User: What is the target?

Reply: A DUF503 domain-containing protein from unclassified Armatimonadota, possibly just one domain of it.

User: Here is its sequence: MVIGLCTVELHLLESFSLKDKRRVLQSLMMRIRNRYNVSVTEVDHQNDWTRATVGIACVCTTSRLATQTLNHIINLIEHEPRVMIEDCSVEML

And the starting antibody Fv: VH: QVQLQQSGPEVVKPGASVKMSCKASGYTFNFLKSHWVRQKPGQGLDWIGYINYILEDDDYDEKFKGKATLTSDTSTSTAYMELSSLRSEDTAVYYCARRGLRKPGYEYYFYWGQGTLVTVSS VL: DIVMTQSPDSLAVSLGERVTMNCKSSQSAYDEDTGEYNLAWYQQKPGQSPKLLIYWASTRASGVPDRFSGSGSGTDFTLTISSVQAEDVAVYYCQQDNDYLTFGGGTKLEIK

In silico complex, binder last:
């Protein structure tokens, strides 16, 4: 059993309020939850209009399956036009 | 604008190995996946595999397992491919390709390197 | 695995003619996460790397002439050149991006 933990630093493109940011993030995180069996939430910068740190965790049988799941999720985030990935890190537990 | 610069042509003997590089410049921190593609003379495009820079995760088309080895260096935004036990049928142009961003000023799909010609001759 | 089939293998046409070539995928190119088809068309001239023409099935890449258009959905896609020019002599590839890159076998375009 492996826990894949991914931390994604996001820049919100064209965000003009916390309301704008939260709308984008909740939409993005809901799409991730609907597609993948993972835990996903904003873990830092909650009061910044233009930044977010999102944490993603999956429980998998192997490290390869965990990295494949996280790769798909990162690809989904990359396709979201309203955000840009500034940094990303992964840890297997 | 993203540019992919590949290493220069190689001429090698059968049985040798070659390691080529693909360096990205321009907008570099979004290089999550780098793909490699082979094109033999007069033939089509043949996917080799990918590497994810952050995860150092790679996967290969079945016919390239044991032939190609993909690595990366995130600090230099460079992907590497090593081809081993080269034979004359491995003579080809090898391309790297990376996904672009869906953002102003970027093409969303893929950027391609100029190709690295590998010639295997005795 | 996904199989991409292009037809025809080659075409010979006169300058100014309208050309249509097809690409069929064994699996839908639709990406539910983005609402787009992950289907691209490339032009490749001898000695050059592939040049992107169309992405998301129908979106023309920057700098590509208006005579190039893409259409289709699901598993069936079409590249059209409305009025072929001499510089359009090339091989055209379709490509699907899921976890892998999958290419069609190509359609060679020649001028009679």
């Amino acid at each position: 059993m492996v826990i894949g933990l991914c931390t994604v630093e996001l820049h919100l493109l064209e965000s003009f309020s916390l309301k704008d940011k939260r709308r984008v993030l909740q939409s993005l995180m809901m799409r991730i939850r609907n597609r993948y069996n993972v835990s996903v939430t904003e873990v830092d910068h909650q009061n910044d209009w233009t930044r977010a740190t999102v944490g993603i965790a999956c429980v998998c049988t192997t490290s390869r399956l965990a990295t494949q799941t996280l790769n798909h999720i990162i690809n989904l985030i990359e396709h979201e036009p309203r955000v840009m990935i500034e940094d990303c890190s992964v840890e297997m537990l | 604008q993203v540019q992919l610069q590949q290493s220069g042509p190689e001429v090698v003997k059968p049985g040798a190995s070659v390691k080529m590089s693909c360096k990205a410049s321009g907008y570099t921190f979004n290089f999550l996946k780098s793909h490699w593609v082979r094109q033999k003379p007069g033939q089509g495009l043949d996917w080799i595999g990918y590497i994810n820079y952050i995860l150092e995760d790679d996967d290969y088309d079945e016919k390239f397992k044991g032939k190609a080895t993909l690595t990366s260096d995130t600090s230099t935004s460079t992907a590497y491919m090593e081809l081993s036990s080269l034979r004359s049928e491995d003579t080809a142009v090898y391309y790297c390709a990376r996904r672009g961003l869906r953002k102003p000023g970027y093409e969303y799909y893929f950027y391609w390197g100029q190709g690295t010609l590998v010639t295997v001759s005795s | 695995d996904i199989v991409m089939t292009q037809s025809p293998d080659s075409l010979a046409v006169s300058l100014g003619e309208r050309v249509t070539m097809n690409c069929k995928s064994s699996q839908s190119a639709y990406d539910e996460d983005t609402g787009e088809y992950n289907l691209a068309w490339y032009q490749q001239k001898p000695g050059q790397s592939p040049k992107l023409l169309i992405y998301w099935a129908s979106t023309r890449a920057s700098g590509v002439p208006d005579r190039f258009s893409g259409s289709g959905s699901g598993t069936d896609f079409t590249l059209t050149i409305s009025s072929v020019q001499a510089e359009d002599v090339a091989v055209y590839y379709c490509q699907q991006d899921n976890d892998y890159l999958t290419f069609g076998g190509g359609t060679k375009l020649e001028i009679k």

Where is the site?

Reply: It spans helix residues R31, R35 and much of T67 to H79, strand residues from V83 to V90, and loop residues L13, E80 and P81. Numbering is sequential along each chain, and residues without a VH or VL label are the target's. All structures and binding effects here are computed and would need experiments to confirm.

User: The first round changes VH R to I at position 102 (CDR-H3) and VL N to L at position 38 (CDR-L1). The start has no reliable pose, so their contacts are unknown. What is the consequence?

Reply: Reduced predicted binding. Two polar side chains become hydrophobic, but no pose emerges to explain the loss. The start remains the incumbent.

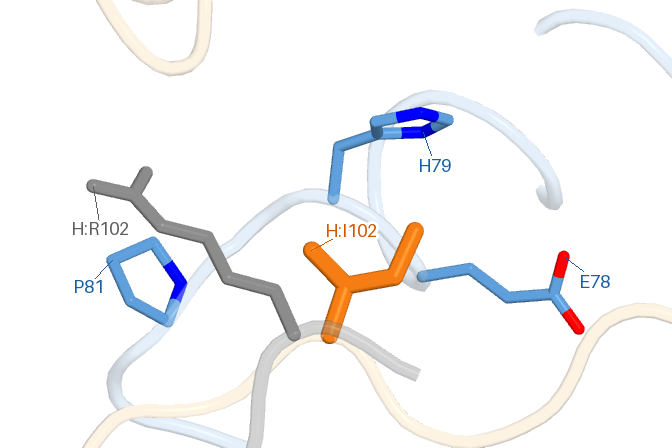
VH R to I at position 102 near E78, H79 and P81, with old side chains gray, new ones orange and target residues blue. Each close-up shows one of several predicted models, with close polar atoms joined by dashes; some don't hold up in repeat predictions, and the text doesn't count them.

User: Next, VH Y to K at position 27 (CDR-H1), with D to T at 57 and D to E at 58 (CDR-H2). Up, down or flat?

Reply: Down, in the prediction. The placement is still too uncertain to say why.

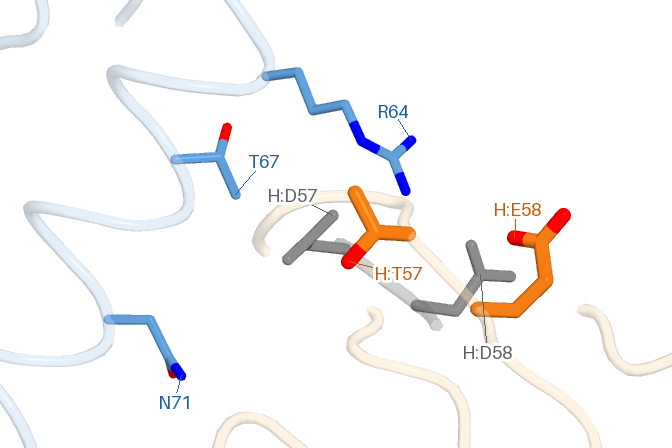
VH D to T at 57 and D to E at 58, with R64, T67 and N71.

User: Would VH F to Y at position 29 and R to M at 99 be preferred over the incumbent?

Reply: No, the incumbent is predicted to bind better. Adding a hydroxyl and removing a charge leaves the pose unresolved.

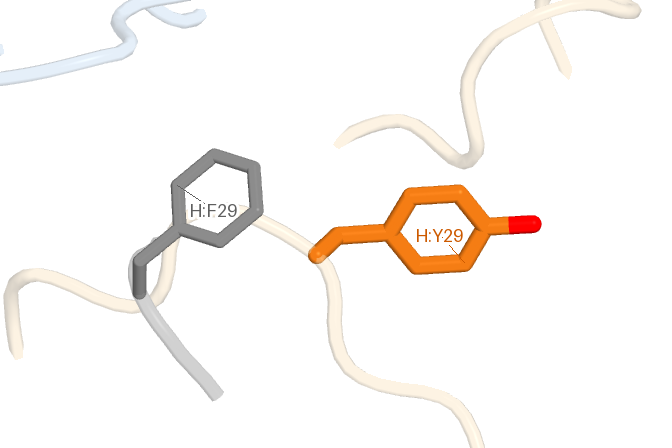
VH F to Y at 29, with no target residue close enough to draw.

User: Do VH F to K at position 29 and I to L at 54 make a weaker binder?

Reply: Yes, weaker as modelled, again without dependable contacts to interpret.

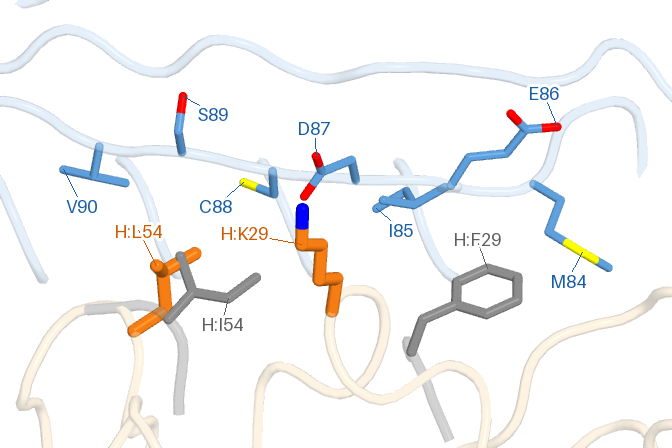
VH F to K at 29 and I to L at 54, beside M84 through V90.

User: Should I expect VH F to Y at position 31 and VL T to I at 34, both in first CDR loops, to change binding?

Reply: Yes, for the better in the prediction, making this the incumbent. A credible pose appears: VH Y31 lies against I74, I85 and C88 and hydrogen-bonds to E78, while VL I34 rests on H79. The hydroxyl and the added hydrophobic surface may both help.

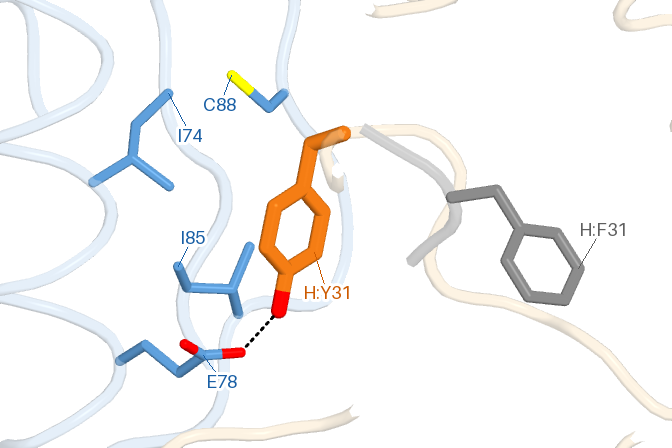
VH F to Y at 31, with I74, E78, I85 and C88.

User: Now VH Y to L at position 31, VH P to L at 104 and VL D to S at 33. VH P104 has no lasting contact, but VL D33 forms a salt bridge with R35 and touches Y36 and L76. What follows?

Reply: Greatly reduced predicted binding, with no reliable pose. Losing both the tyrosine's contacts and the charge pairing is a plausible cause.

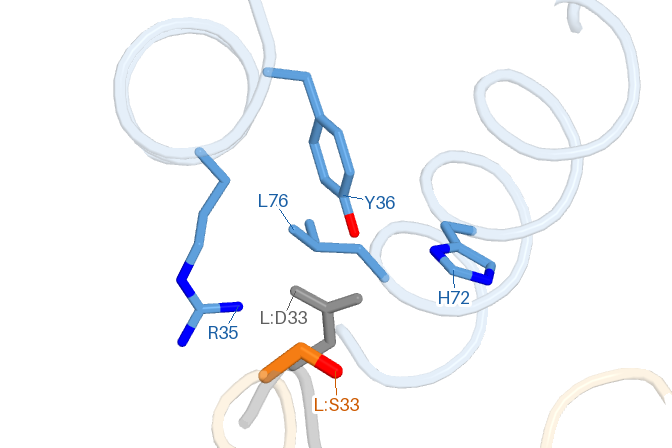
VL D to S at 33, with R35, Y36, H72 and L76.

User: Take VH I to K at position 54, VH D to M at 57 and VL N to D at 98. The first touches C88, the second bonds with R64 and T67, and the third has no stable contact. Which way does binding go?

Reply: Down, as computed, and the pose becomes uncertain. Lysine may suit the hydrophobic strand surface poorly, though it isn't tested alone.

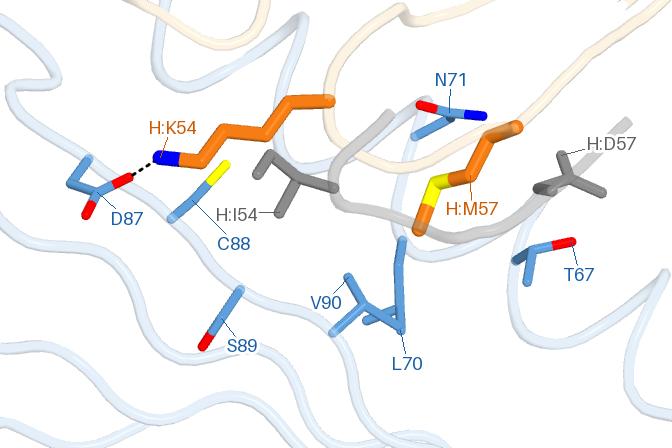
VH I to K at 54 and D to M at 57, with T67, N71, C88 and V90.

User: Would VH D to L at position 57, R to V at 102 and P to E at 104 be preferred? Besides the bonds at 57, this replaces VH R102, which makes a backbone hydrogen bond with E78.

Reply: No, the incumbent is predicted to bind far better. Without a trustworthy pose, the three edits can't be disentangled.

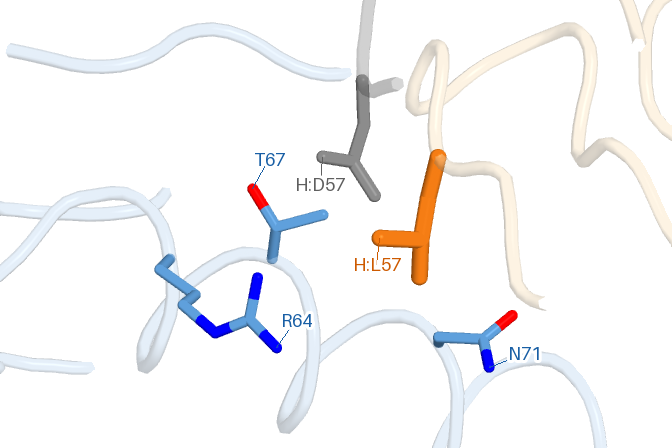
VH D to L at 57, with R64, T67 and N71.

User: Do VH L to P at position 32, I to L at 54 and L to F at 55 weaken it? The old residues respectively graze E78, touch C88, and nestle against N71, I74 and V90.

Reply: Yes, greatly, in the model, and no clear pose survives. Proline may distort CDR-H1, or phenylalanine may crowd the space between helix and strand.

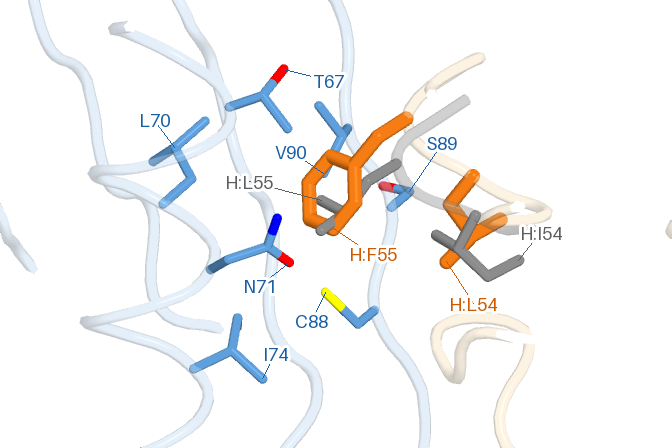
VH I to L at 54 and L to F at 55, with N71, I74, C88 and V90.

User: Consider VH N to R at position 52, D to L at 57 and G to T at 105. VH N52 only brushes N71, VH D57 pairs with R64, and VH G105 has no steady partner. Does binding stay intact?

Reply: It changes greatly for the better, as predicted, giving a new incumbent with a shifted pose. VH R52 forms a salt bridge with E78, hydrogen-bonds to N71 and N75, and lies along I74. VH L57 covers T67, Q68 and N71, while VH T105 has no steady contact. VH K33 and VH Y50 gain hydrogen bonds to N75 and N71. Arginine's reach and charge seem suited to this polar helix, though the credit is shared. The same leucine appeared in an earlier losing round, so context matters.

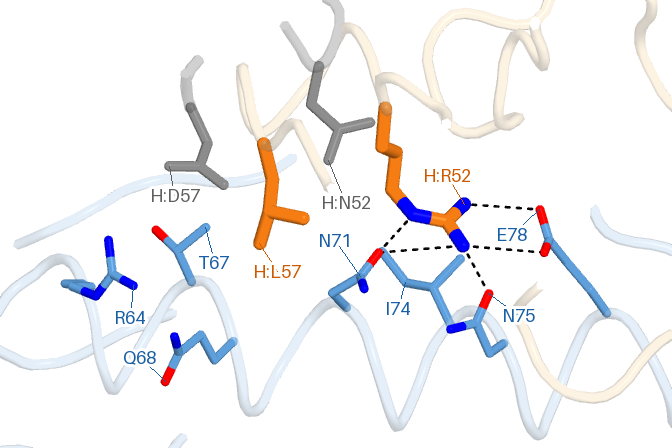
VH N to R at 52 and D to L at 57, with T67, N71, N75 and E78.

User: Next come VH I to T at position 54, VL D to G at 33 and VL D to G at 97. These residues respectively contact S89 and V90, hold R31 and R35, and skim H79. What is the effect?

Reply: Much reduced predicted binding. The pose moves, VH T54 and VL G97 have no lasting contacts, and VL G33 scarcely reaches R35. Losing strand packing and a salt bridge together probably explains it.

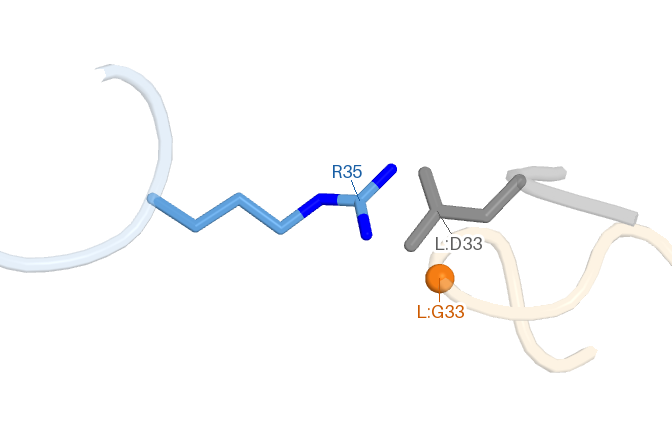
VL D to G at 33, with R35.

User: Up, down or flat after VH Y to F at position 31, VH R to I at 52 and VL D to L at 99? The tyrosine now meets I85, D87 and C88, the arginine grips the helix, and the aspartate hydrogen-bonds to N75.

Reply: Far down, by prediction, with no dependable pose. All three edits strip polar groups, and the arginine's network may be the costliest loss.

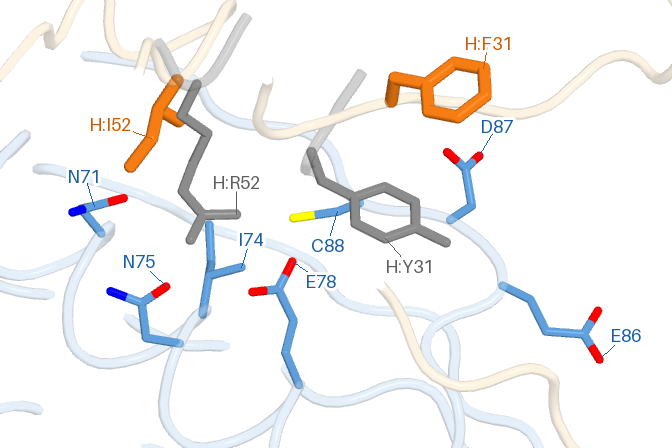
VH Y to F at 31 and R to I at 52, with N71, N75, E78 and C88.

User: Would VH Y to H at position 50 and R to G at 52 be preferred? Both old residues hydrogen-bond to N71.

Reply: No, the incumbent's predicted binding is far better. The pose is again unresolved after removing VH R52, which supports its importance without isolating it.

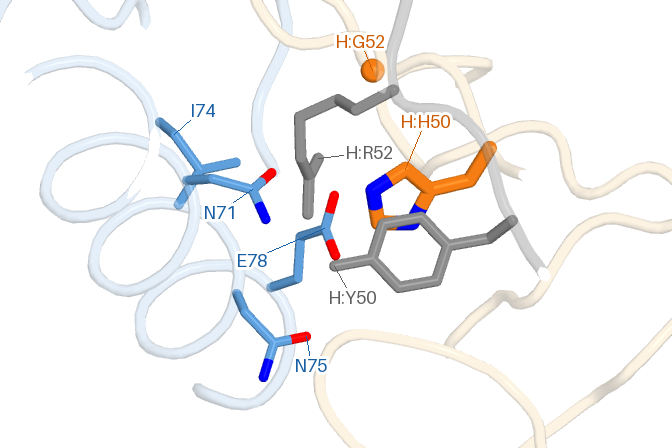
VH Y to H at 50 and R to G at 52, with N71, I74, N75 and E78.

User: What about VH Y to G at position 31, VH L to K at 101 and VL D to L at 99? The old residues touch the I85 strand, M84 and N75, respectively. Is that weaker?

Reply: Stronger, in fact, as modelled, and it becomes the incumbent. VH K101 lies against L13 and P81 and hydrogen-bonds to the backbone of E78 and E80, its amine probably suiting carbonyls exposed at the helix end. VL L99 packs against H72 and N75, and VH R52 loses its N75 bond. VH G31 merely grazes E78, but VH F29 now covers I85, so the tyrosine appears dispensable here.

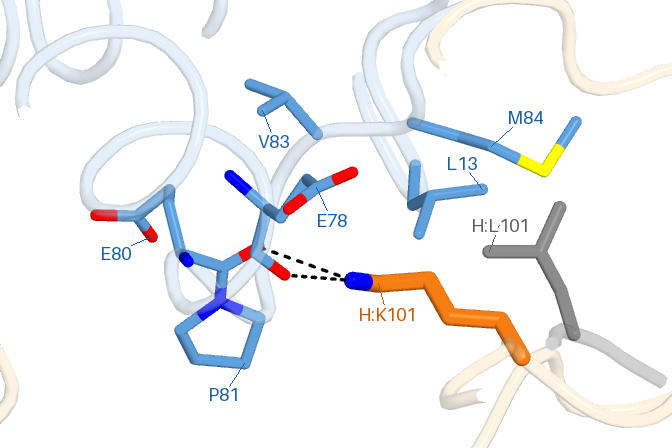
VH L to K at 101, with L13, E78, E80, P81 and M84.

User: Do VH G to F at position 100 and K to Y at 101 leave binding intact? The glycine has no stable contact, while the lysine holds the helix end.

Reply: Predicted binding changes for the worse. VH F100 finds no partner. VH Y101 touches P81 and M84 and keeps the E80 bond, but loses E78 and L13, which may account for the drop.

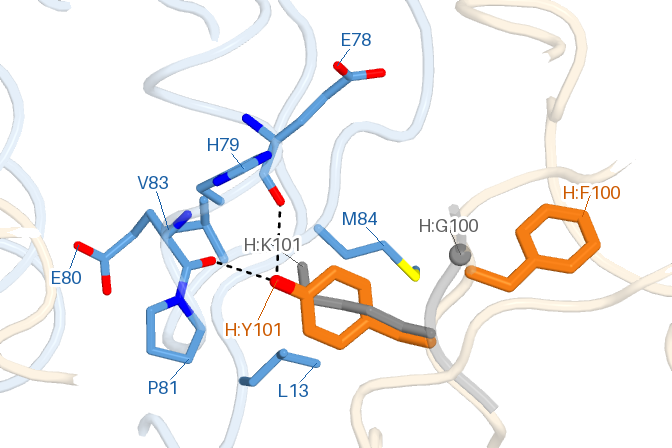
VH G to F at 100 and K to Y at 101, with L13, E78, E80, P81 and M84.

User: And VH K to Y at position 101 with Y to R at 109, where the tyrosine has no lasting contact?

Reply: Reduced predicted binding. VH Y101 sits on M84 and I85 without either backbone bond, and VH R109 has no steady partner. New bonds to E86 from VH K103 and VH Y106 apparently don't compensate. Both rounds suggest lysine fits better, though each carries a second edit.

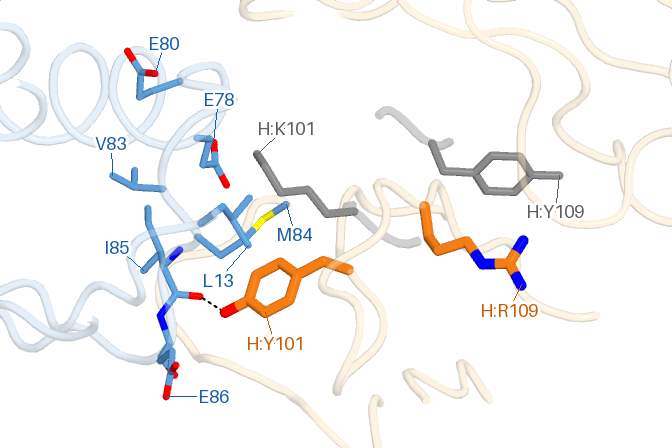
VH K to Y at 101 and Y to R at 109, with E78, E80, M84, I85 and E86.

User: Which design is best overall?

Reply: The one from the round that introduces VH K101. It has a confidently modelled interface and far better predicted binding than the start, carrying VH G31, R52, L57, K101 and T105, plus VL I34 and L99.

Its sequence is: VH: QVQLQQSGPEVVKPGASVKMSCKASGYTFNGLKSHWVRQKPGQGLDWIGYIRYILELDDYDEKFKGKATLTSDTSTSTAYMELSSLRSEDTAVYYCARRGKRKPTYEYYFYWGQGTLVTVSS VL: DIVMTQSPDSLAVSLGERVTMNCKSSQSAYDEDIGEYNLAWYQQKPGQSPKLLIYWASTRASGVPDRFSGSGSGTDFTLTISSVQAEDVAVYYCQQDNLYLTFGGGTKLEIK

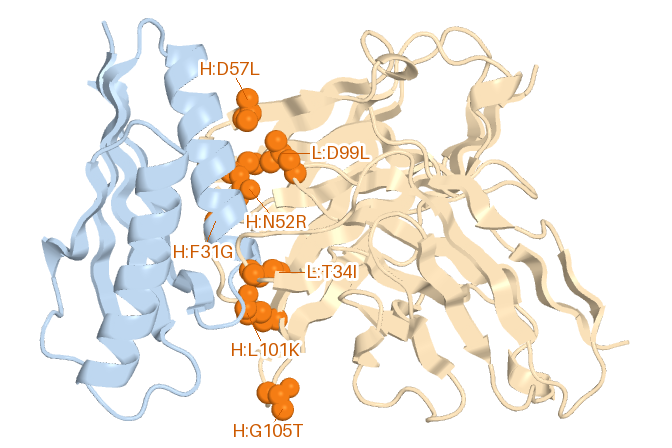
The final complex, with the target pale blue, the binder pale orange and side chains changed from the start as orange spheres.

User: What does this target want from a binder?

Reply: The predictions favor long, positive side chains at VH 52, for N71 and E78, and at VH 101, for the backbone at the helix end. They favor hydrogen-bonding groups at VH 33 and 50, facing N75 and N71, and aspartate at VL 33, opposite R35.

Around these, they favor aliphatic packing: VH I54, L55 and L57 across T67, L70, C88 and V90, VL I34 on P81, and VL L99 on H72. Aromatic VH F29 and Y106 cover I85 and M84.

With the caveat that every round combines edits, the predictions argue against removing VH R52 or VL D33, making VH 54 polar, or putting tyrosine at VH 101.